Fitting an antibody to an acidic, partly hydrophobic site

A site that mixes acidic, polar and hydrophobic groups poses a chemical problem: whatever a binder covers loses its water, and each buried group needs a suitable partner in return. Here that site lay on the strands and an adjoining loop of an ATP synthase F1 delta/epsilon subunit N-terminal domain-containing protein from unclassified Candidatus Margulisiibacteriota.

The target sequence: MSQKLQCKIWSLKEKLFEGEIDSITYPNIDLGPTTILKDHIATVGLIKKGKLKYQANDELQSLEVSKGIIHVEKNQVVVLLMPS

The starting antibody Fv: VH: DVQLQESGPSLVKPSQTLSLTCSVTGDSITNRSWSWIRKFPGNRLEYMGYVSRSGSTKYNPSLKSRISITRDTSKNQYYLDLNSVTTEDTATYYCANGQMSYWGQGTLVTVSA VL: DIVLTQSPATLSVTPGNSVSLSCRASQSKSTNRHWYQQKSHESPRLLIKYVTTRVSGIPSRFSGSGSGTDFTLSINSVETEDFGMYFCQQSRFGQKTFGGGTKLEIK

Here is the predicted structure of the unmutated complex.
Amino acid sequence: MSQKLQCKIWSLKEKLFEGEIDSITYPNIDLGPTTILKDHIATVGLIKKGKLKYQANDELQSLEVSKGIIHVEKNQVVVLLMPS
Amino acid sequence: DVQLQESGPSLVKPSQTLSLTCSVTGDSITNRSWSWIRKFPGNRLEYMGYVSRSGSTKYNPSLKSRISITRDTSKNQYYLDLNSVTTEDTATYYCANGQMSYWGQGTLVTVSA
Amino acid sequence: DIVLTQSPATLSVTPGNSVSLSCRASQSKSTNRHWYQQKSHESPRLLIKYVTTRVSGIPSRFSGSGSGTDFTLSINSVETEDFGMYFCQQSRFGQKTFGGGTKLEIK
Repeated sequence: MSQKLQCKIWSLKEKLFEGEIDSITYPNIDLGPTTILKDHIATVGLIKKGKLKYQANDELQSLEVSKGIIHVEKNQVVVLLMPS
Repeated sequence: DVQLQESGPSLVKPSQTLSLTCSVTGDSITNRSWSWIRKFPGNRLEYMGYVSRSGSTKYNPSLKSRISITRDTSKNQYYLDLNSVTTEDTATYYCANGQMSYWGQGTLVTVSA
Repeated sequence: DIVLTQSPATLSVTPGNSVSLSCRASQSKSTNRHWYQQKSHESPRLLIKYVTTRVSGIPSRFSGSGSGTDFTLSINSVETEDFGMYFCQQSRFGQKTFGGGTKLEIK
């Protein structure tokens, strides 16, 4: 019944990732590492410098990021990353 | 225990489509993502793309308009189609799981007139 | 996109000695860094995943390290079965690239 997480990760210039994910962990400016799983309540978070991690396609992808914004709603995750 | 085996023609003419099959044993093809990789003369490896567990695909941008990866879950096989080949597509082609921890033996495909 | 530069291109070593193989990425935006071995007439074999994690069944003489743009495969006490090609690989947003390889050969 419920959909899997769908994720889009963009920079100002390009789409970096689009696809189904199992989870995403971002460095929340206030809370530190924060993980989003399927059926998470709607939220908006600010991303600080640190590691962004997501599980997709049998791979844990781990990336250095500088700052950005994450929006989660109805199993849709949108990440906008700023240049470092 | 997961085993992969490439099969297909060893010789393809320029402008034709190169078509390869990967046969998988030891796991259902729907349980993992699956990749194609090639090795050129001179030992250069190139990741070509994958098909995910849900059936979605992602391709190396250098191949984007020429490549198609598909699967047949009833045969437990997945496929590579590479269109409009040239002699620069001569390589050993490997199938592998998405993490590239299991590899097939590889099959040499020569593109020659 | 990301270029992986492996050095040296060829490394000659006497069995029993230790070596380090270098891989440098043009950008340090991903930490998905892996090492593969390919011996003559064999398929590539994954040795180290995620910079430091040895794959099950890989001898303890192999180890990985590094951060940022630089990472290293170390082989302590090289054995004769270790000669062959070594490739580093990086994944960024699912896009994967390989280094040009280092040939490990007997001195």

All structures and binding effects here were computed, and none were measured. Numbering runs sequentially along each chain, following no antibody scheme. Binder residues carry VH or VL, and unlabelled residues are the target's. Each variant was built on the reference, the best design up to that point, and compared with it.

1. The first variant combined VH Gln99 to Asn with VL Phe93 to Arg, and was flagged for a large predicted affinity loss. VH Asn99 kept the hydrogen bond to the Asp58 backbone. VL Phe93 had nestled against Ile9, Leu16, Phe17, Tyr54 and Leu63, whereas arginine retained only Leu16 and formed a salt bridge with Glu14. That charge pair was probably poor compensation for the hydrophobic contact, and the starting design remained the reference.

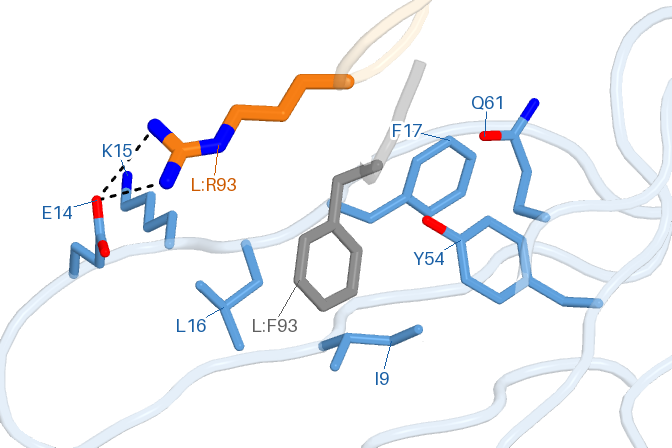
VL Phe93 to Arg near target Glu14, Leu16, Phe17 and Tyr54, with the old side chain gray, the new one orange and target residues blue. Dashes in these pictures mark polar contacts in a single prediction; some don't hold up in repeat predictions, and the text doesn't count them.

2. Next came VH Gln99 to Glu, VL Ser28 to Glu and VL Lys96 to Pro, and the computed verdict was destabilizing for binding. VH Glu99 lost the hydrogen bond to Asp58, VL Glu28 found no steady partner, and proline removed the salt bridge from VL Lys96 to Glu59. Making the binder more negative beside an acidic surface plausibly hurt.

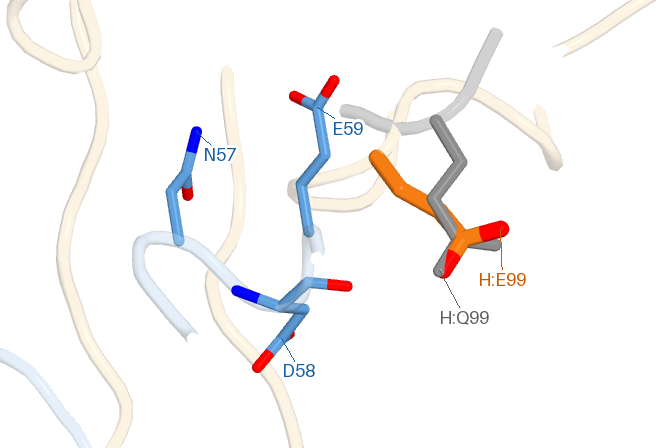
VH Gln99 to Glu beside target Asn57, Asp58 and Glu59.

3. VL Ser30 to Tyr, together with VL Gln95 to Lys, was predicted to disfavor binding. The tyrosine exchanged a hydrogen bond to Gln61 for contact with Leu63, while VL position 95 had no steady partner before or after. Nearby, VL Asn32 lost its bonds to Glu59 and Gln61, so the added packing may not have paid for the disturbed polar network.

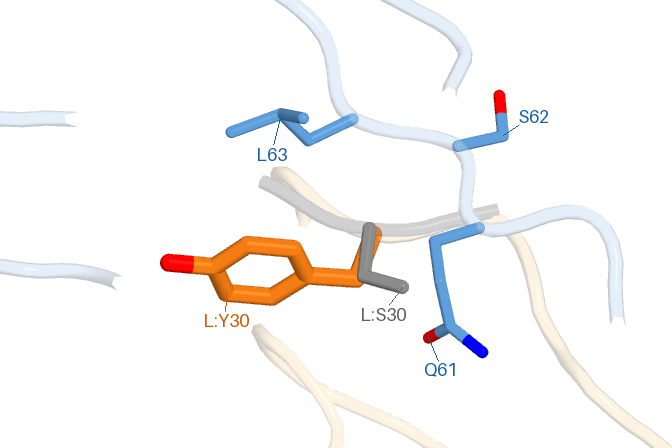
VL Ser30 to Tyr beside target Gln61, Ser62 and Leu63.

4. A variant carrying VH Ser33 to Trp, VH Arg53 to Tyr and VH Ser54 to Gly showed a loss in modelled affinity. Tryptophan replaced hydrogen bonds to Asn57 and Asp58 with broad packing. Tyrosine hydrogen-bonded to Asp22 but could not reproduce arginine's salt bridges to Asp22 and Asp58, and VH position 54 stayed peripheral. Aromatic bulk seemed a poor substitute for polar pairing here.

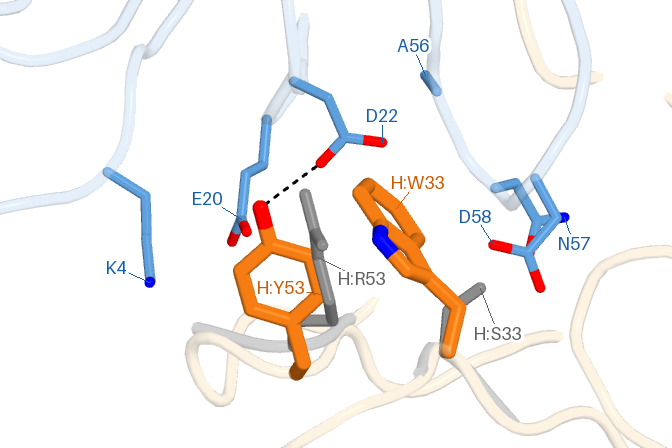
VH Ser33 to Trp and VH Arg53 to Tyr near target Asp22, Asn57 and Asp58, with the old binder laid onto the new pose.

5. Given VL Lys29 to Pro and VL Phe93 to Gln, predicted binding dropped steeply. No reliable pose emerged, so only the old contacts offered clues. VL Lys29 had bonded backbone to backbone with Glu64, and proline both lacks an amide hydrogen and constrains a loop. Glutamine, meanwhile, put a polar group where a ring had covered hydrophobic residues.

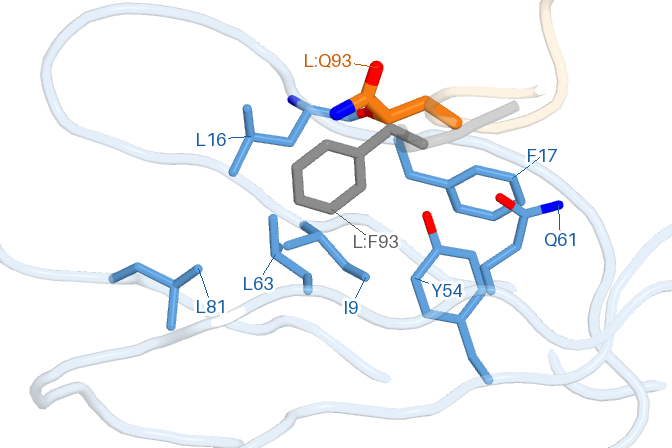
VL Phe93 to Gln with target Leu16, Phe17, Tyr54 and Leu63.

6. With VH Gln99 to Asn, VL Thr31 to Trp and VL Phe93 to Pro, expected affinity worsened. The pose shifted, although VH Asn99 still bonded to Asp58. VL Trp31 lay against Leu16, giving up threonine's hydrogen bonds to Ser62, and VL Pro93 reached only Phe17 and Gln61. The new arrangement apparently did not make up for the original packing and strand contacts.

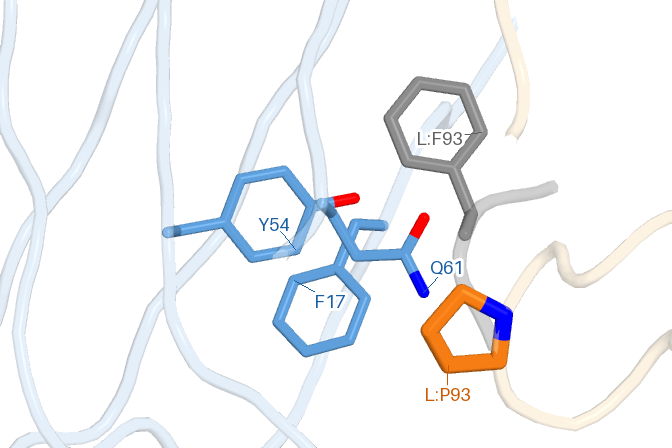
VL Phe93 to Pro near target Phe17, Tyr54 and Gln61, with the old binder laid onto the new pose.

7. Pairing VH Arg53 to Ala with VL Asn32 to Gly raised the flag of a large predicted affinity loss. The complex could not be placed with confidence. Arginine had paired with Asp22 and Asp58, and asparagine had bonded to Glu59, Gln61 and the backbone of Leu60 and Ser62. Removing either side chain could have been costly.

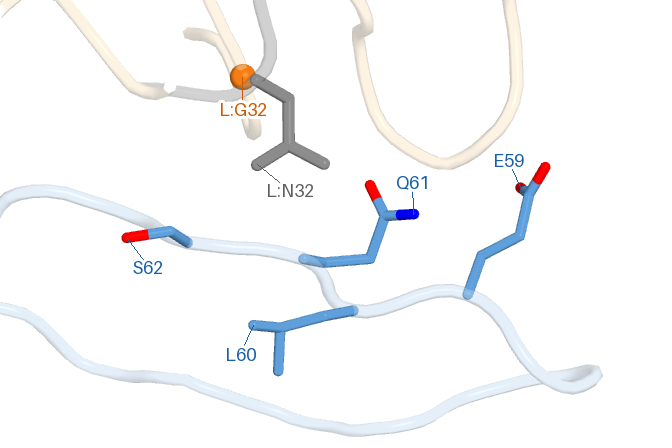
VL Asn32 to Gly beside target Glu59, Leu60, Gln61 and Ser62.

8. For VL Asn32 to Pro with VL Tyr50 to Trp, the computed verdict was strongly destabilizing. Again there was no trustworthy pose. Proline could not supply asparagine's hydrogen bonds, and tryptophan lacked the hydroxyl with which tyrosine presumably reached the Leu60 backbone. Both swaps thus altered partners of the same target strand.

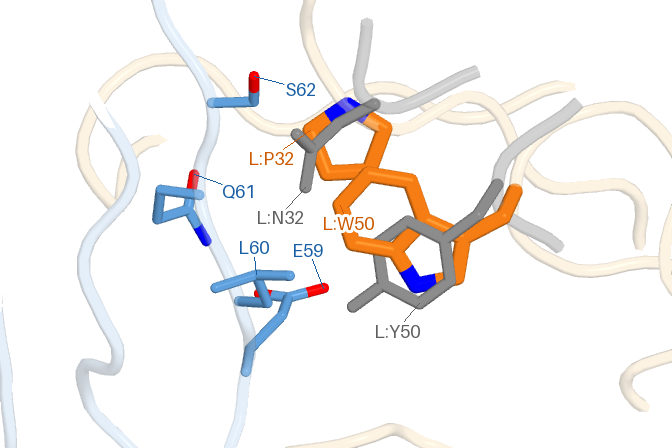
VL Asn32 to Pro and VL Tyr50 to Trp along target Glu59, Leu60, Gln61 and Ser62.

9. VL Thr31 to Ser and VL Phe93 to Leu were together predicted to disfavor binding heavily. The pose was too uncertain to read. Serine kept a hydroxyl that might have bonded to Ser62, and leucine stayed hydrophobic but lacked a broad, flat face. Loss of the ring was a reasonable suspect, though unproven.

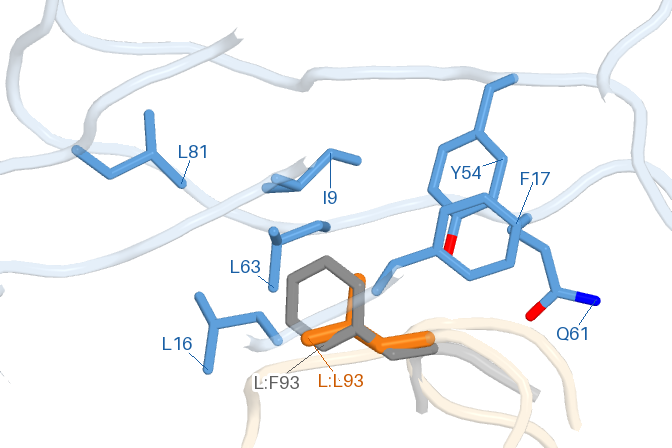
VL Phe93 to Leu near target Ile9, Leu16, Phe17 and Tyr54.

10. The variant with VL Ser30 to Arg and VL Phe93 to Leu suffered a large loss in modelled affinity. It too lacked a dependable pose. Arginine replaced a small partner of Gln61 with a long, charged one. Sharing VL Leu93 with the previous variant strengthened the suspicion that hydrophobicity alone was insufficient there.

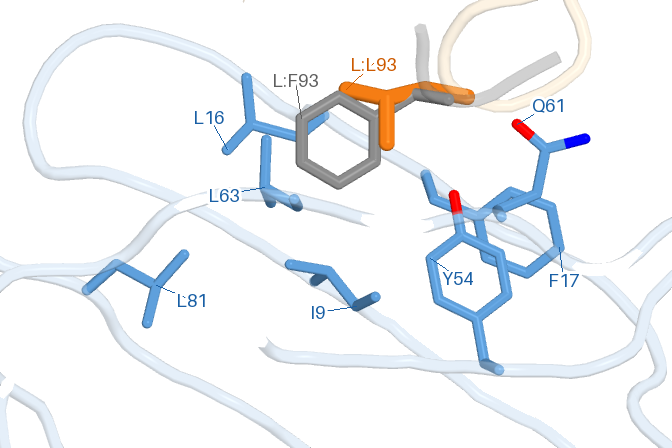
VL Phe93 to Leu with target Phe17, Tyr54, Leu63 and Leu81.

11. Given VL Thr31 to Ala and VL Thr53 to Glu, predicted binding rose. Alanine gave up the side-chain hydrogen bond to Ser62 but kept the backbone one and rested against that residue, suggesting that the hydroxyl was dispensable. VL position 53 had no steady contact in either form, and VH Arg53 lost its bridge to Asp22. The contacts did not explain the gain, but this variant became the reference.

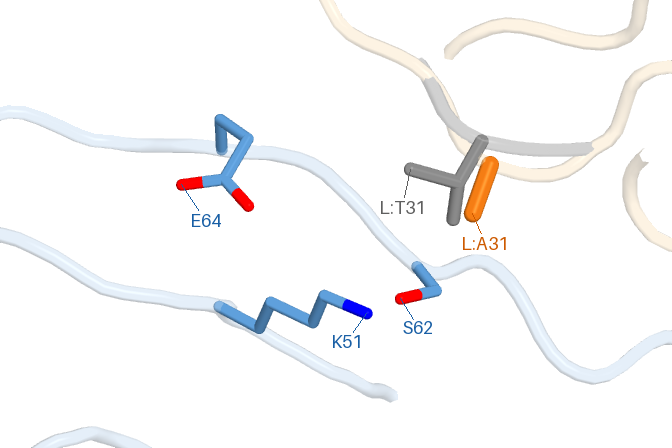
VL Thr31 to Ala near target Lys51, Ser62 and Glu64.

12. With VH Lys58 to Phe, VH Gly98 to Asn and VL Ser30 to Tyr, expected affinity improved. VH position 58 remained without a partner, while VH Asn98 added a hydrogen bond to the Asn57 backbone. VL Tyr30 traded serine's bond to Gln61 for packing against Leu16, Leu63 and Leu81, and backbone bonds to Ser62 and Glu64 disappeared. The same tyrosine had reached only Leu63 in variant 3, so its value may have depended on context. All these swaps were carried forward.

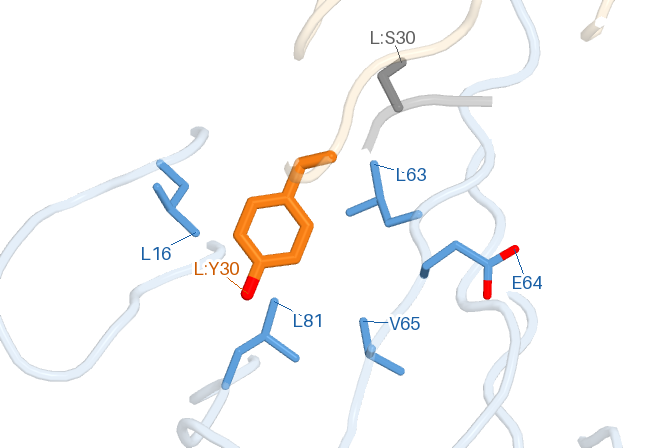
VL Ser30 to Tyr near target Leu16, Leu63 and Leu81, with the old binder laid onto the new pose.

13. VH Gln99 to Asn with VL Ser91 to Asn was flagged for a predicted affinity gain. VL Asn91 preserved serine's hydrogen bonds to Glu59 and Gln61. VH Asn99 only grazed the target, losing its bond to Asp58, and VL Phe93 lost a backbone bond to Gln61, but VH Asn98 gained a bond to Glu59. Better pairing around that carboxylate may have helped, and this variant became the reference.

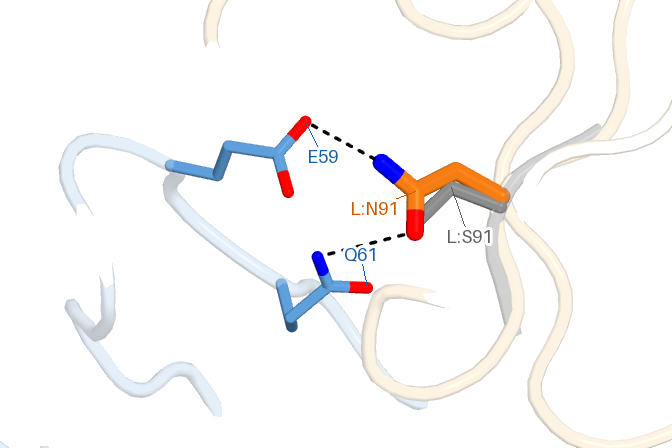
VL Ser91 to Asn beside target Glu59 and Gln61.

14. For VH Arg32 to Met with VH Tyr50 to Phe, the computed verdict was roughly neutral. VH position 32 merely brushed Asp58 either way. Phenylalanine still packed against Asn57 without tyrosine's hydrogen bond, while VH Asn99 gained one to the Asp58 backbone. The hydroxyl appeared expendable in this setting, and the reference stood.

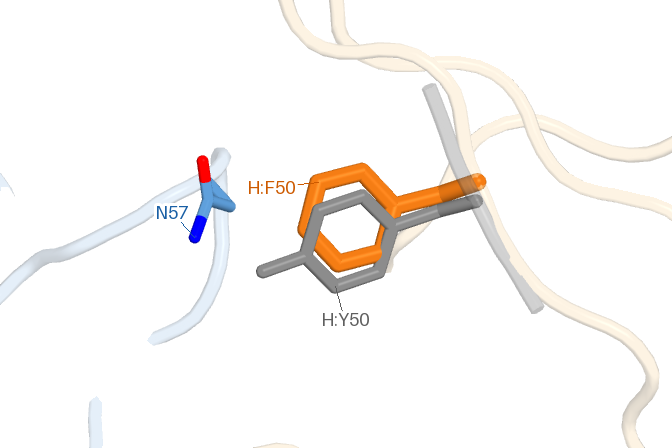
VH Tyr50 to Phe beside target Asn57.

15. VH Tyr50 to Leu, VH Ser54 to Asp and VL Asn91 to Lys were together predicted to disfavor binding. Leucine touched Asn57 without bonding to it, and aspartate brought a negative charge close to Glu20. Lysine formed a salt bridge with Glu59 but abandoned Gln61. Repulsion and lost hydrogen bonds probably outweighed the new charge pair.

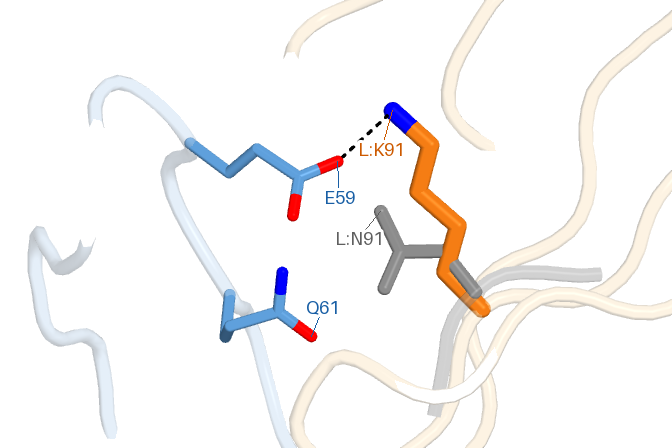
VL Asn91 to Lys beside target Glu59 and Gln61.

16. The variant with VH Ser33 to Ala and VL Val51 to Ile showed essentially no change in modelled affinity. Like serine in the reference, alanine lay against Asn57 and bonded to Asp58 through its backbone, which needs no hydroxyl. VL position 51 made no steady contact before or after. Neither swap was kept.

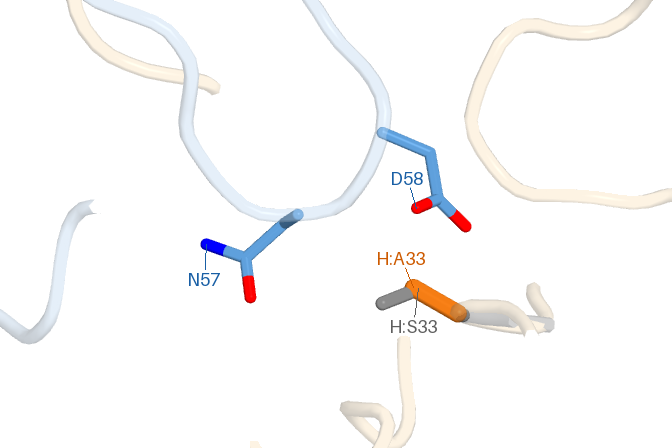
VH Ser33 to Ala beside target Asn57 and Asp58.

17. Given VH Tyr50 to Lys and VL Asn91 to Trp, predicted binding fell sharply. No credible pose remained. Lysine removed the ring that had lain against Asn57, and tryptophan may have crowded the place where a small amide had bonded to Glu59 and Gln61.

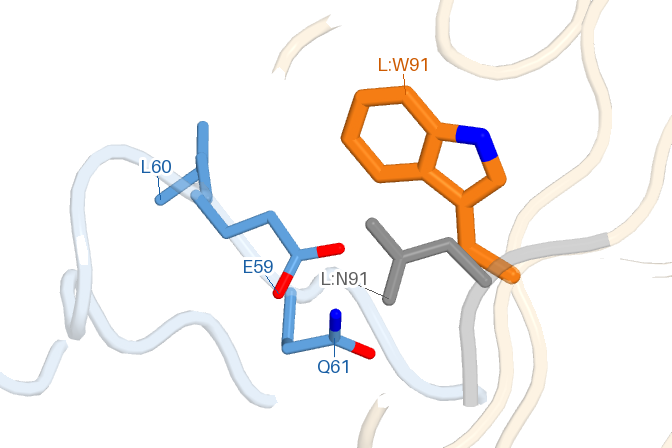
VL Asn91 to Trp near target Glu59, Leu60 and Gln61.

The best design was therefore variant 13, with a confidently modelled interface and predicted binding far better than at the start. It carried VH Lys58 to Phe, VH Gly98 to Asn, VH Gln99 to Asn, VL Ser30 to Tyr, VL Thr31 to Ala, VL Thr53 to Glu and VL Ser91 to Asn.

Its sequence: VH: DVQLQESGPSLVKPSQTLSLTCSVTGDSITNRSWSWIRKFPGNRLEYMGYVSRSGSTFYNPSLKSRISITRDTSKNQYYLDLNSVTTEDTATYYCANNNMSYWGQGTLVTVSA VL: DIVLTQSPATLSVTPGNSVSLSCRASQSKYANRHWYQQKSHESPRLLIKYVTERVSGIPSRFSGSGSGTDFTLSINSVETEDFGMYFCQQNRFGQKTFGGGTKLEIK

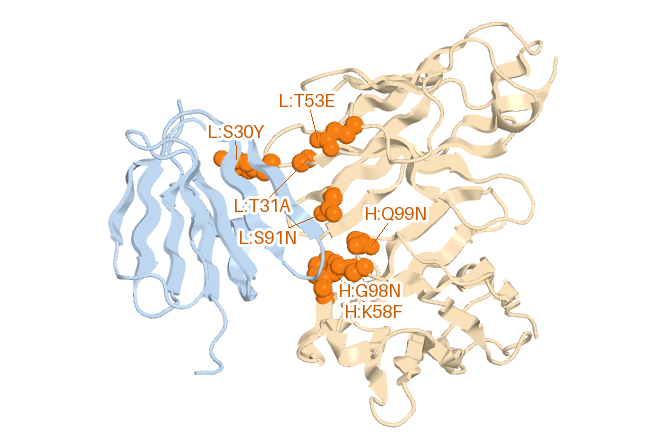
The whole final complex, with the target pale blue, the binder pale orange and side chains that differ from the start as orange spheres.

So what did this target want? Swaps always came in groups, which left individual contributions uncertain. Over the hydrophobic patch, the predictions favored aromatic rings: VL Phe93 against Leu16, Phe17, Tyr54 and Leu63, and, in the final context, VL Tyr30 against Leu16, Leu63 and Leu81. Along the strand from Glu59 to Ser62, they favored hydrogen-bonding side chains in VL Asn32, VL Tyr50, VL Asn91 and VH Asn98. The acids were matched by VH Arg53 at Asp22 and Asp58, and by VL Lys96 at Glu59. Beside Asn57, the predictions favored an aromatic at VH position 50 and a small residue at VH position 33.

They argued against replacing VL Phe93, even with leucine, removing VL Asn32 or the paired positive charges, putting long or bulky side chains at VL position 91, and placing new carboxylates close to the target's own.